# Designing a minibinder against a Chloroflexota sterol-binding protein

The target is a sterol-binding protein from Chloroflexota bacteria. The site is a mostly helical, nonpolar surface, rich in methionine, with basic residues along one edge.

Target sequence: MAEKAANLQEAFEMMAARFNPNAAKGVNAIFQFELSGDDGGKYWIKIADQQMEAHEGEHESPTLTIIATAENYLKLVNGEIAPMTAFMQGKLRVKGNMGEAMKLQSIFGL

Starting binder, 64 residues: SVEMAKFLAALLLMQQFINAGGFPEPINYEDPAEVRKVLREMKKSPEMRRLFREHGIDFDELLQ

Co-folded model of the target and the binder:
């Protein structure tokens, strides 16, 4: 049964539950999320020492920044829109080192 | 997911294409029009067409 997040808190909790420490070996990265609109916010995730930490706010030097409305981000994590479709439509925007984006897939089983 | 894997591969291949001099300037990945320009140039490259096929990515579907 596929789980669906009803809000950003649940979405980040689901991400944390998927975290794979073995895949994070040797990874040092800061993933910044800028999620606009109602119930949006700015959050960043630090990966270091095979651990993850989630924080509210802006990191001064993220390795990768993911930008979307909170609504579109929830649709994306719930599988309601494909990430490439969202990207081509401007609903998902990405800044930073694209090689770091590949690490997200292995670390969180995406 | 297969869709996430395809998206991430496309991002990496676009960056590699630009870094290898396949596109004359850095692009703003936040702008879909610039992304489409790079994808159209990549489609002209037999090597990029092969690599996209290897990852299950169809240029024509992306550019619709």
């Amino acid at each position: 049964m596929a789980e669906k997040a009803a809000n950003l808190q649940e979405a980040f909790e689901m991400m944390a539950a998927r975290f794979n420490p073995n895949a994070a070996k040797g990874v040092n990265a800061i993933f910044q999320f800028e999620l606009s609109g109602d119930d949006g916010g700015k959050y960043w995730i630090k990966i270091a020492d095979q651990q993850m930490e989630a924080h509210e706010g802006e990191h001064e030097s993220p390795t990768l920044t993911i930008i979307a409305t909170a609504e579109n981000y929830l649709k994306l994590v719930n599988g309601e829109i494909a990430p490439m479709t969202a990207f081509m439509q401007g609903k998902l925007r990405v800044k930073g080192n694209m090689g770091e984006a590949m690490k997200l897939q292995s670390i969180f089983g995406l | 997911s297969v869709e996430m894997a395809k998206f991430l591969a496309a991002l990496l291949l676009m960056q590699q294409f630009i870094n290898a001099g396949g596109f004359p300037e850095p692009i703003n990945y936040e702008d879909p029009a610039e992304v489409r320009k790079v994808l159209r140039e990549m489609k002209k490259s037999p090597e990029m067409r092969r690599l996209f096929r290897e990852h299950g990515i169809d240029f024509d579907e992306l550019l619709q």

All structures here are computer models, and all binding effects are predicted from them rather than measured.

At the start, the binder's first helix lays M4, F7, L8 and L11 across the site, which includes target P83, F87, M98 and M102. Its second helix covers target M88, and binder E30 forms a salt bridge with target R93. Each design mutates the parent sequence, meaning the best binder so far, and is compared with it.

## Along the first helix

What does L12N do, where binder L12 only grazes target G99 and M102? It is predicted to be harmless, with no clear gain, and is not kept. Asparagine rests against target M102, suggesting that this peripheral position can accept a polar side chain.

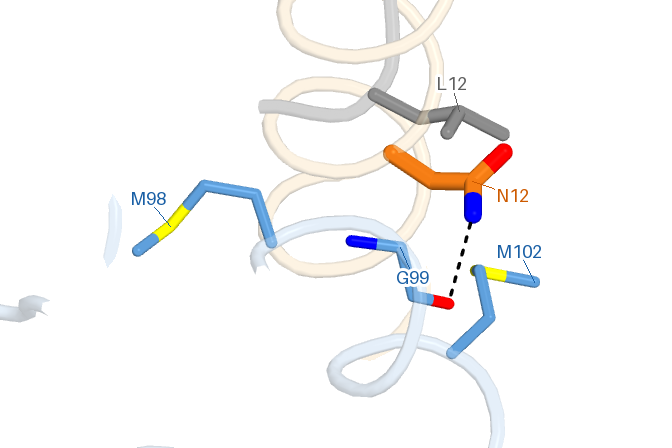
L12N beside target M98, G99 and M102, with the old side chain gray, the new one orange and target residues blue. Each close-up shows one of several predicted models, with close polar atoms joined by dashes; only those that persist from model to model count as bonds in the text.

What about M4Y, replacing a methionine that lies against target P83 and L110? This design outperforms in silico and becomes the parent sequence. Tyrosine keeps both contacts and adds a hydrogen bond to the backbone of target L76. Its ring probably covers the nonpolar surface while its hydroxyl secures it.

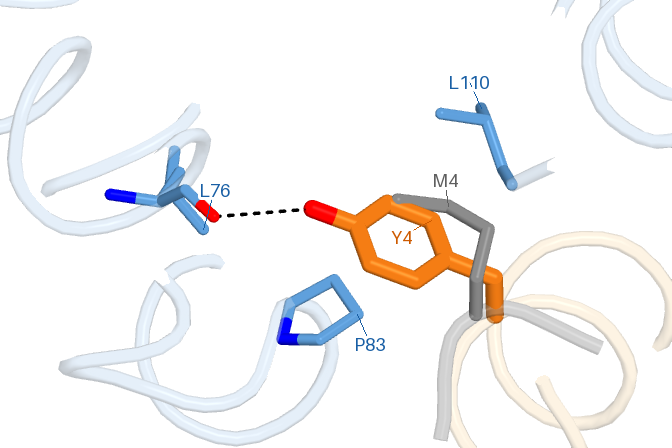
M4Y with target L76, P83 and L110.

How does M14S fare, given that binder M14 just brushes target F87? It is predicted to diminish binding sharply and is dropped. Serine makes no lasting target contact. So small a loss hardly explains the result, though methionine may also support the binder's own helix and core.

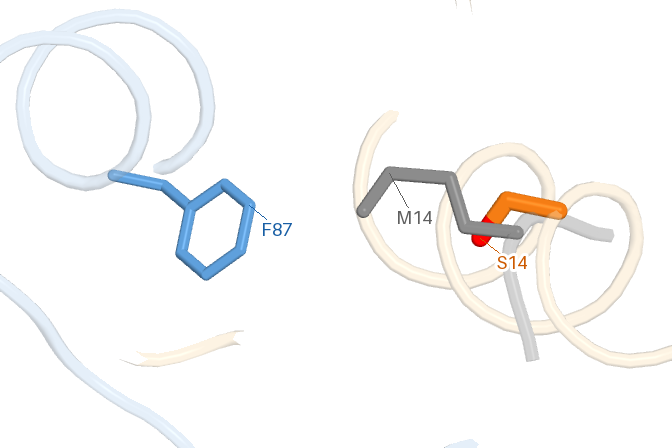
M14S near target F87.

What happens with Y4M/L12D, which replaces the tyrosine bonded to target L76 and a leucine now touching target M98 and M102? The pair is predicted to be harmless, and the parent sequence stands. Methionine retains target P83 and L110 without the hydrogen bond, while aspartate touches target M102. Since methionine ranked below tyrosine earlier, L12D may compensate, but it is not tested alone.

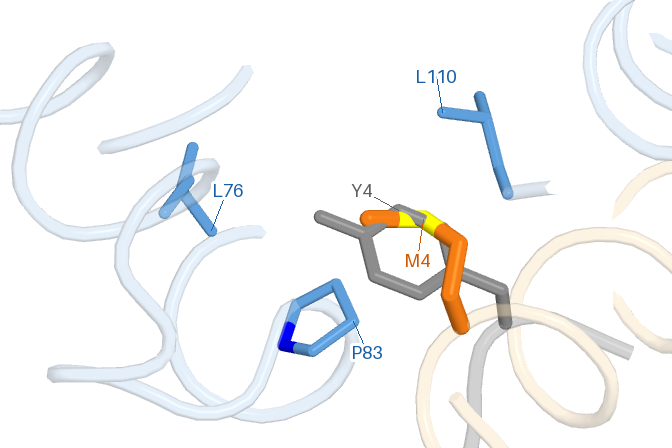
Y4M with target L76, P83 and L110.

How does Y4R compare, putting a charge where tyrosine meets target L76, P83 and L110? It is expected to be a far weaker binder and is set aside. The binder cannot be placed reliably, so its contacts are unknown. Burying a charge among nonpolar residues is probably costly.

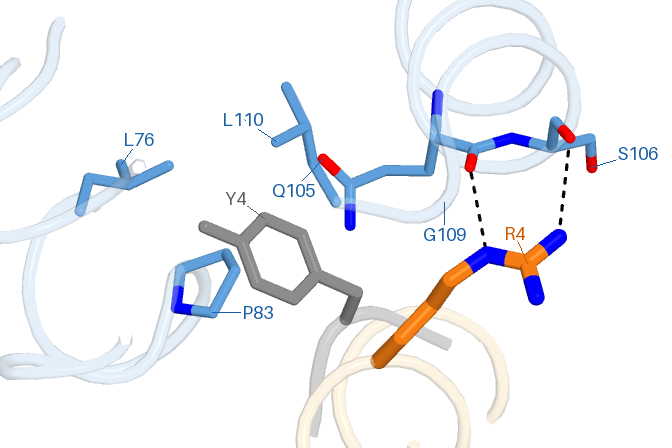
Y4R amid target L76, P83, Q105, S106, G109 and L110.

## The fourth helix and the periphery

What follows from L62R, at a fourth-helix leucine touching target M84 and M88? It is predicted to be very harmful, so leucine stays. Arginine reaches only M84 of the two, and binder Q15 loses its hydrogen bonds to the target backbone. The two methionines likely prefer a nonpolar partner.

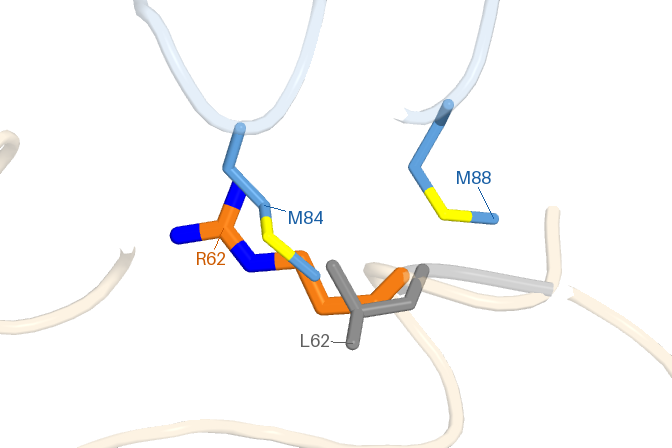
L62R beside target M84 and M88.

Does N19D/E25G matter, when neither binder residue steadily touches the target? The pair is predicted to boost binding and joins M4Y in the parent sequence. Neither new residue makes steady contact either. Binder E3 gains target P83 while binder Q15 loses its hydrogen bonds to the target backbone, so the contacts offer no clear explanation. Altered charge or loop flexibility might contribute, but neither mutation can be credited alone.

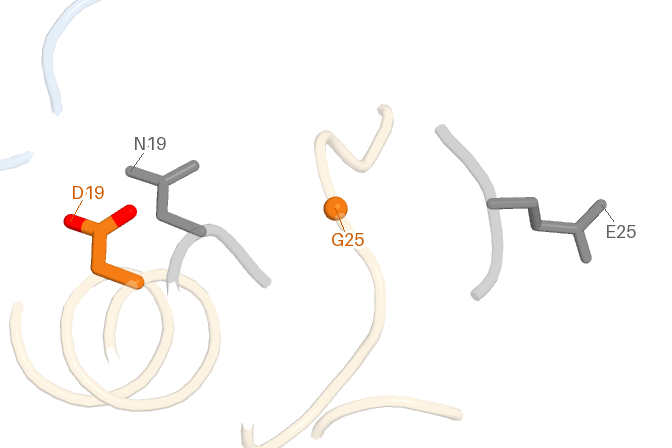
N19D/E25G, with no target residue close enough to draw.

And I18S, at a first-helix isoleucine with no stable target contact? It is predicted to be helpful, making the parent sequence M4Y/I18S/N19D/E25G. Serine also stays off the target, and the contacts are unchanged. Any benefit may arise within the binder itself.

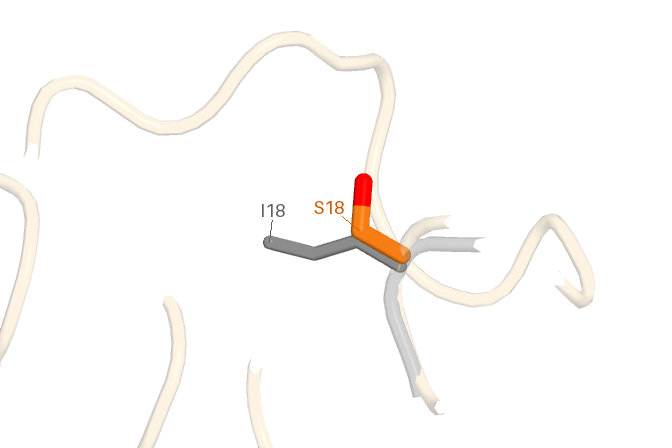
I18S, with no target residue close enough to draw.

## Around target P83 and M84

What does Y4Q/A10L do, replacing the tyrosine at target L76, P83 and L110 and an alanine that skims target M84? It underperforms badly in silico and is discarded. Leucine reaches target M84 and F87, but glutamine keeps only target L110, and binder S1 loses its backbone hydrogen bond to that residue. Losing the ring is a plausible cause, although the larger leucine could also disturb the fit.

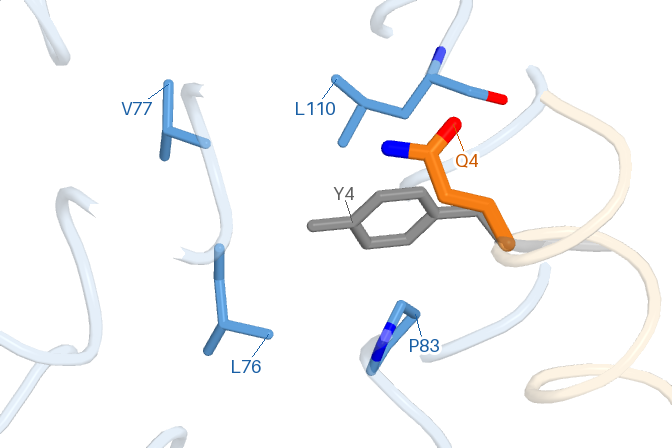
Y4Q with target L76, V77, P83 and L110.

What if Y4M alone replaces the tyrosine bonded to target L76? This is predicted to diminish binding, so tyrosine remains. Methionine still touches target P83 and L110 but lacks the ring and the hydrogen bond, which supports the earlier reading of M4Y.

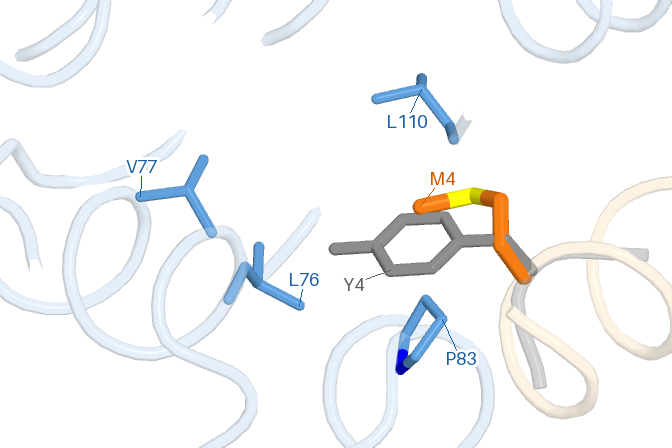
Y4M with target L76, V77, P83 and L110.

How does E3F/Y4F fare, when both old residues touch target P83 and the tyrosine also meets target L76 and L110? It is expected to be a much weaker binder and is not adopted. The binder shifts, with its F3 against target Y73, L76, V77 and P83 and its F4 against target F31, L64, I66 and F108. Binder L8 loses target A101 and M102, so the new nonpolar contacts seem to come at the expense of the helix's seating.

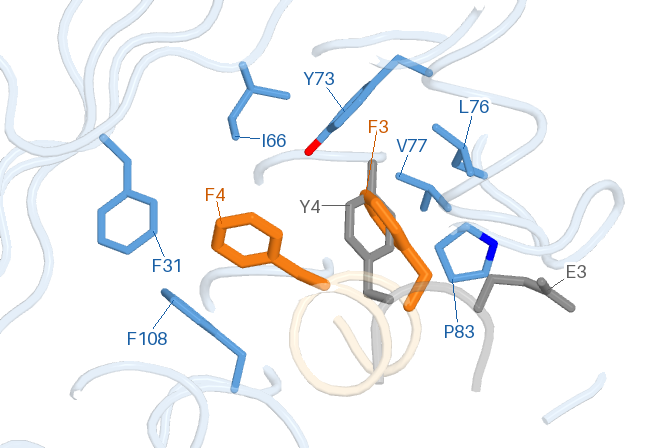
E3F/Y4F, with the old binder laid onto the new pose, near target F31, I66, Y73, L76, V77, P83 and F108.

What comes of L12V/L62G, which shortens one leucine on target M102 and another on target M84 and M88? The pair is predicted to be harmful and is left behind. Valine keeps target M102, while glycine trades both methionines for a backbone hydrogen bond to target Q89. Binder E30 also loses its salt bridge. Lost packing at position 62 would agree with L62R, but valine, a poorer helix former, may share the blame.

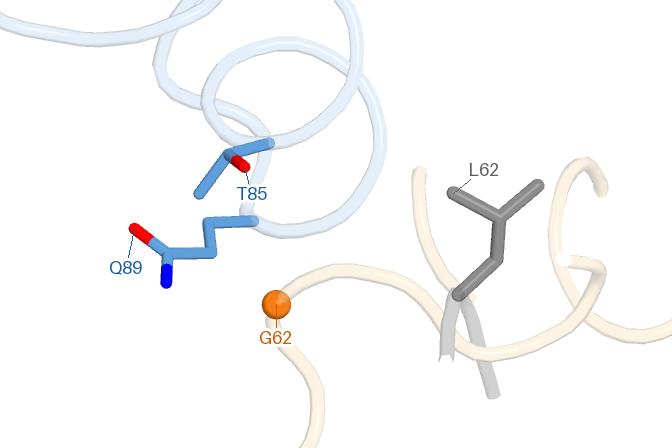
L62G, with the old binder laid onto the new pose, near target T85 and Q89.

What does Y4W change, bringing a larger ring to tyrosine's place beside target L76, P83 and L110? It is predicted to be harmless, roughly matching the parent sequence without replacing it. Tryptophan lies against all three residues but makes no hydrogen bond to L76. Its extra surface apparently makes up for that bond.

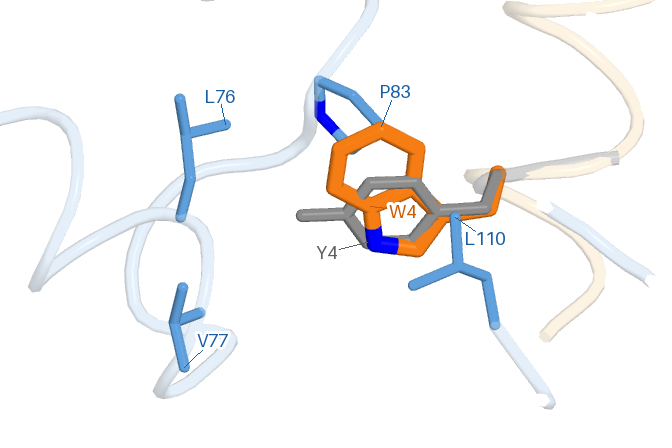
Y4W with target L76, V77, P83 and L110.

What about Y4A/F7S, replacing that same tyrosine and a phenylalanine set among target P83, M84, F87 and L92? It is predicted to be severely harmful and is rejected. No dependable model of the complex emerges. Removing both rings probably strips away much of the nonpolar interface, though their separate shares are unknown.

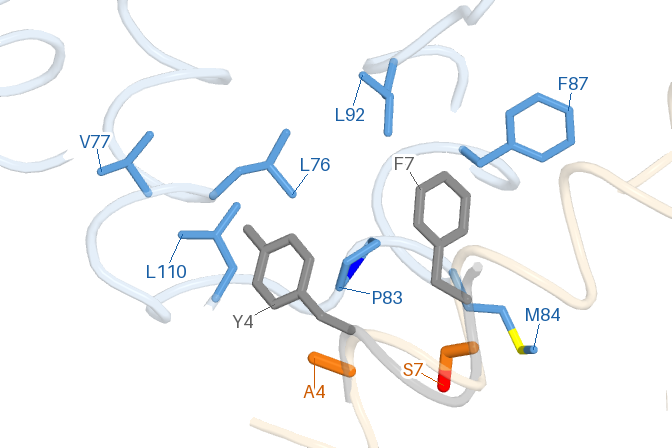
Y4A/F7S with target L76, V77, P83, M84, F87, L92 and L110.

What does Y4F do, removing only the hydroxyl from the tyrosine bonded to target L76? It underperforms in silico, and tyrosine is retained. Phenylalanine keeps target P83 and L110 but loses L76. Together with the tryptophan result, this suggests that reaching L76 matters, whether by hydrogen bonding or by bulk.

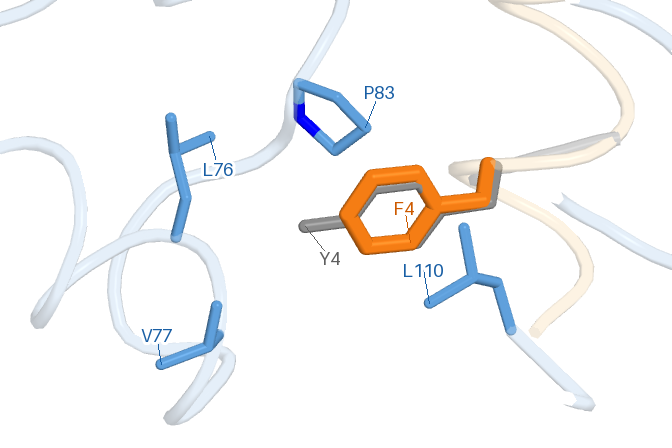
Y4F with target L76, V77, P83 and L110.

## Around target Q105 and L110

How does L8Y perform, at a leucine nestled against target A101, M102 and Q105? It is expected to be a weaker binder and is not carried forward. Tyrosine touches the same three residues, but binder S1 loses its backbone hydrogen bond with target L110. The larger ring may nudge the start of the helix out of place.

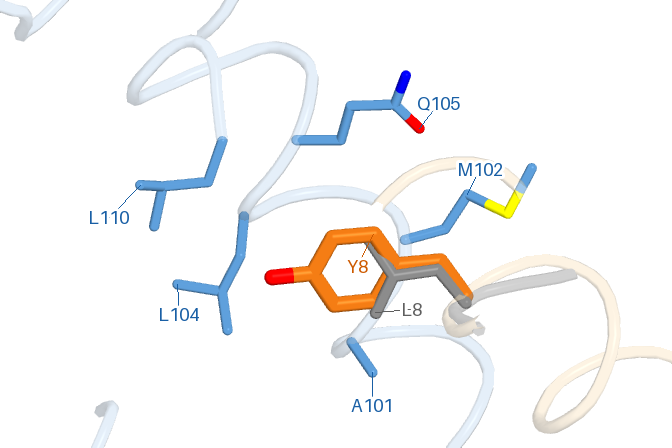
L8Y among target A101, M102, L104, Q105 and L110.

What is the effect of S1R, where the serine's backbone forms hydrogen bonds with target Q105 and L110? It is predicted to diminish binding greatly, so serine stays. Both bonds disappear, and the new arginine sits near target R18. Repulsion between the positive charges likely displaces this end of the binder.

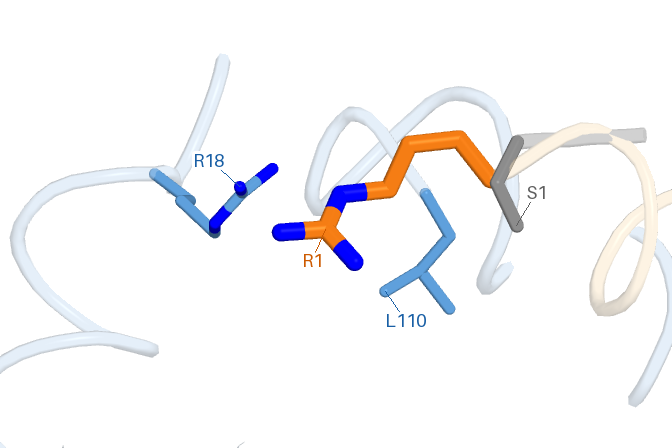
S1R near target R18 and L110.

## The whole interface

The best design overall is M4Y/I18S/N19D/E25G. It is predicted to bind far better than the start, and its interface is modelled with confidence.

Final sequence: SVEYAKFLAALLLMQQFSDAGGFPGPINYEDPAEVRKVLREMKKSPEMRRLFREHGIDFDELLQ

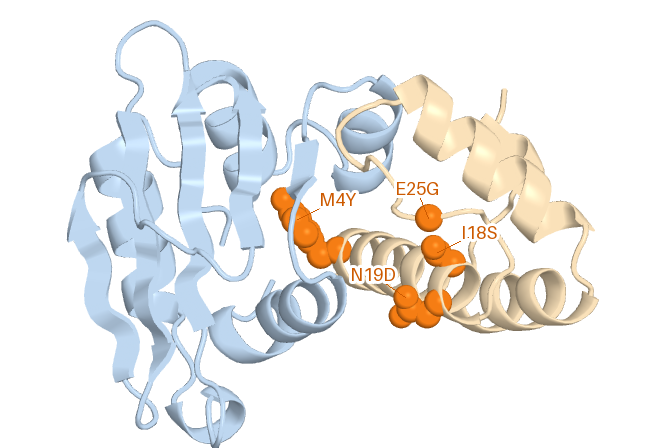
The final complex, with the target pale blue, the binder pale orange and side chains that differ from the start as orange spheres.

The predictions favor a nonpolar face on the binder's first helix, with F7 on target P83, M84, F87 and L92, L8 on target A101, M102 and Q105, and L11 on target F87, V94 and M98. Binder position 4 does best with an aromatic side chain that reaches target L76, either tyrosine or tryptophan. Serine suits position 1, and leucine at 62 suits target M84 and M88.

Binder Y29, V35 and L39 extend the nonpolar contact, while its E30 pairs with target R93 and its R36 bonds to the backbone of target M88, though none of these is varied. Away from direct contact, the predictions favor binder M14, S18 and the D19/G25 pair, and at the rim position 12 tolerates a polar residue.

They disfavor arginine at binder positions 1, 4 and 62, serine at 14, tyrosine at 8, methionine or phenylalanine in place of Y4, and removing the rings at 4 and 7 together.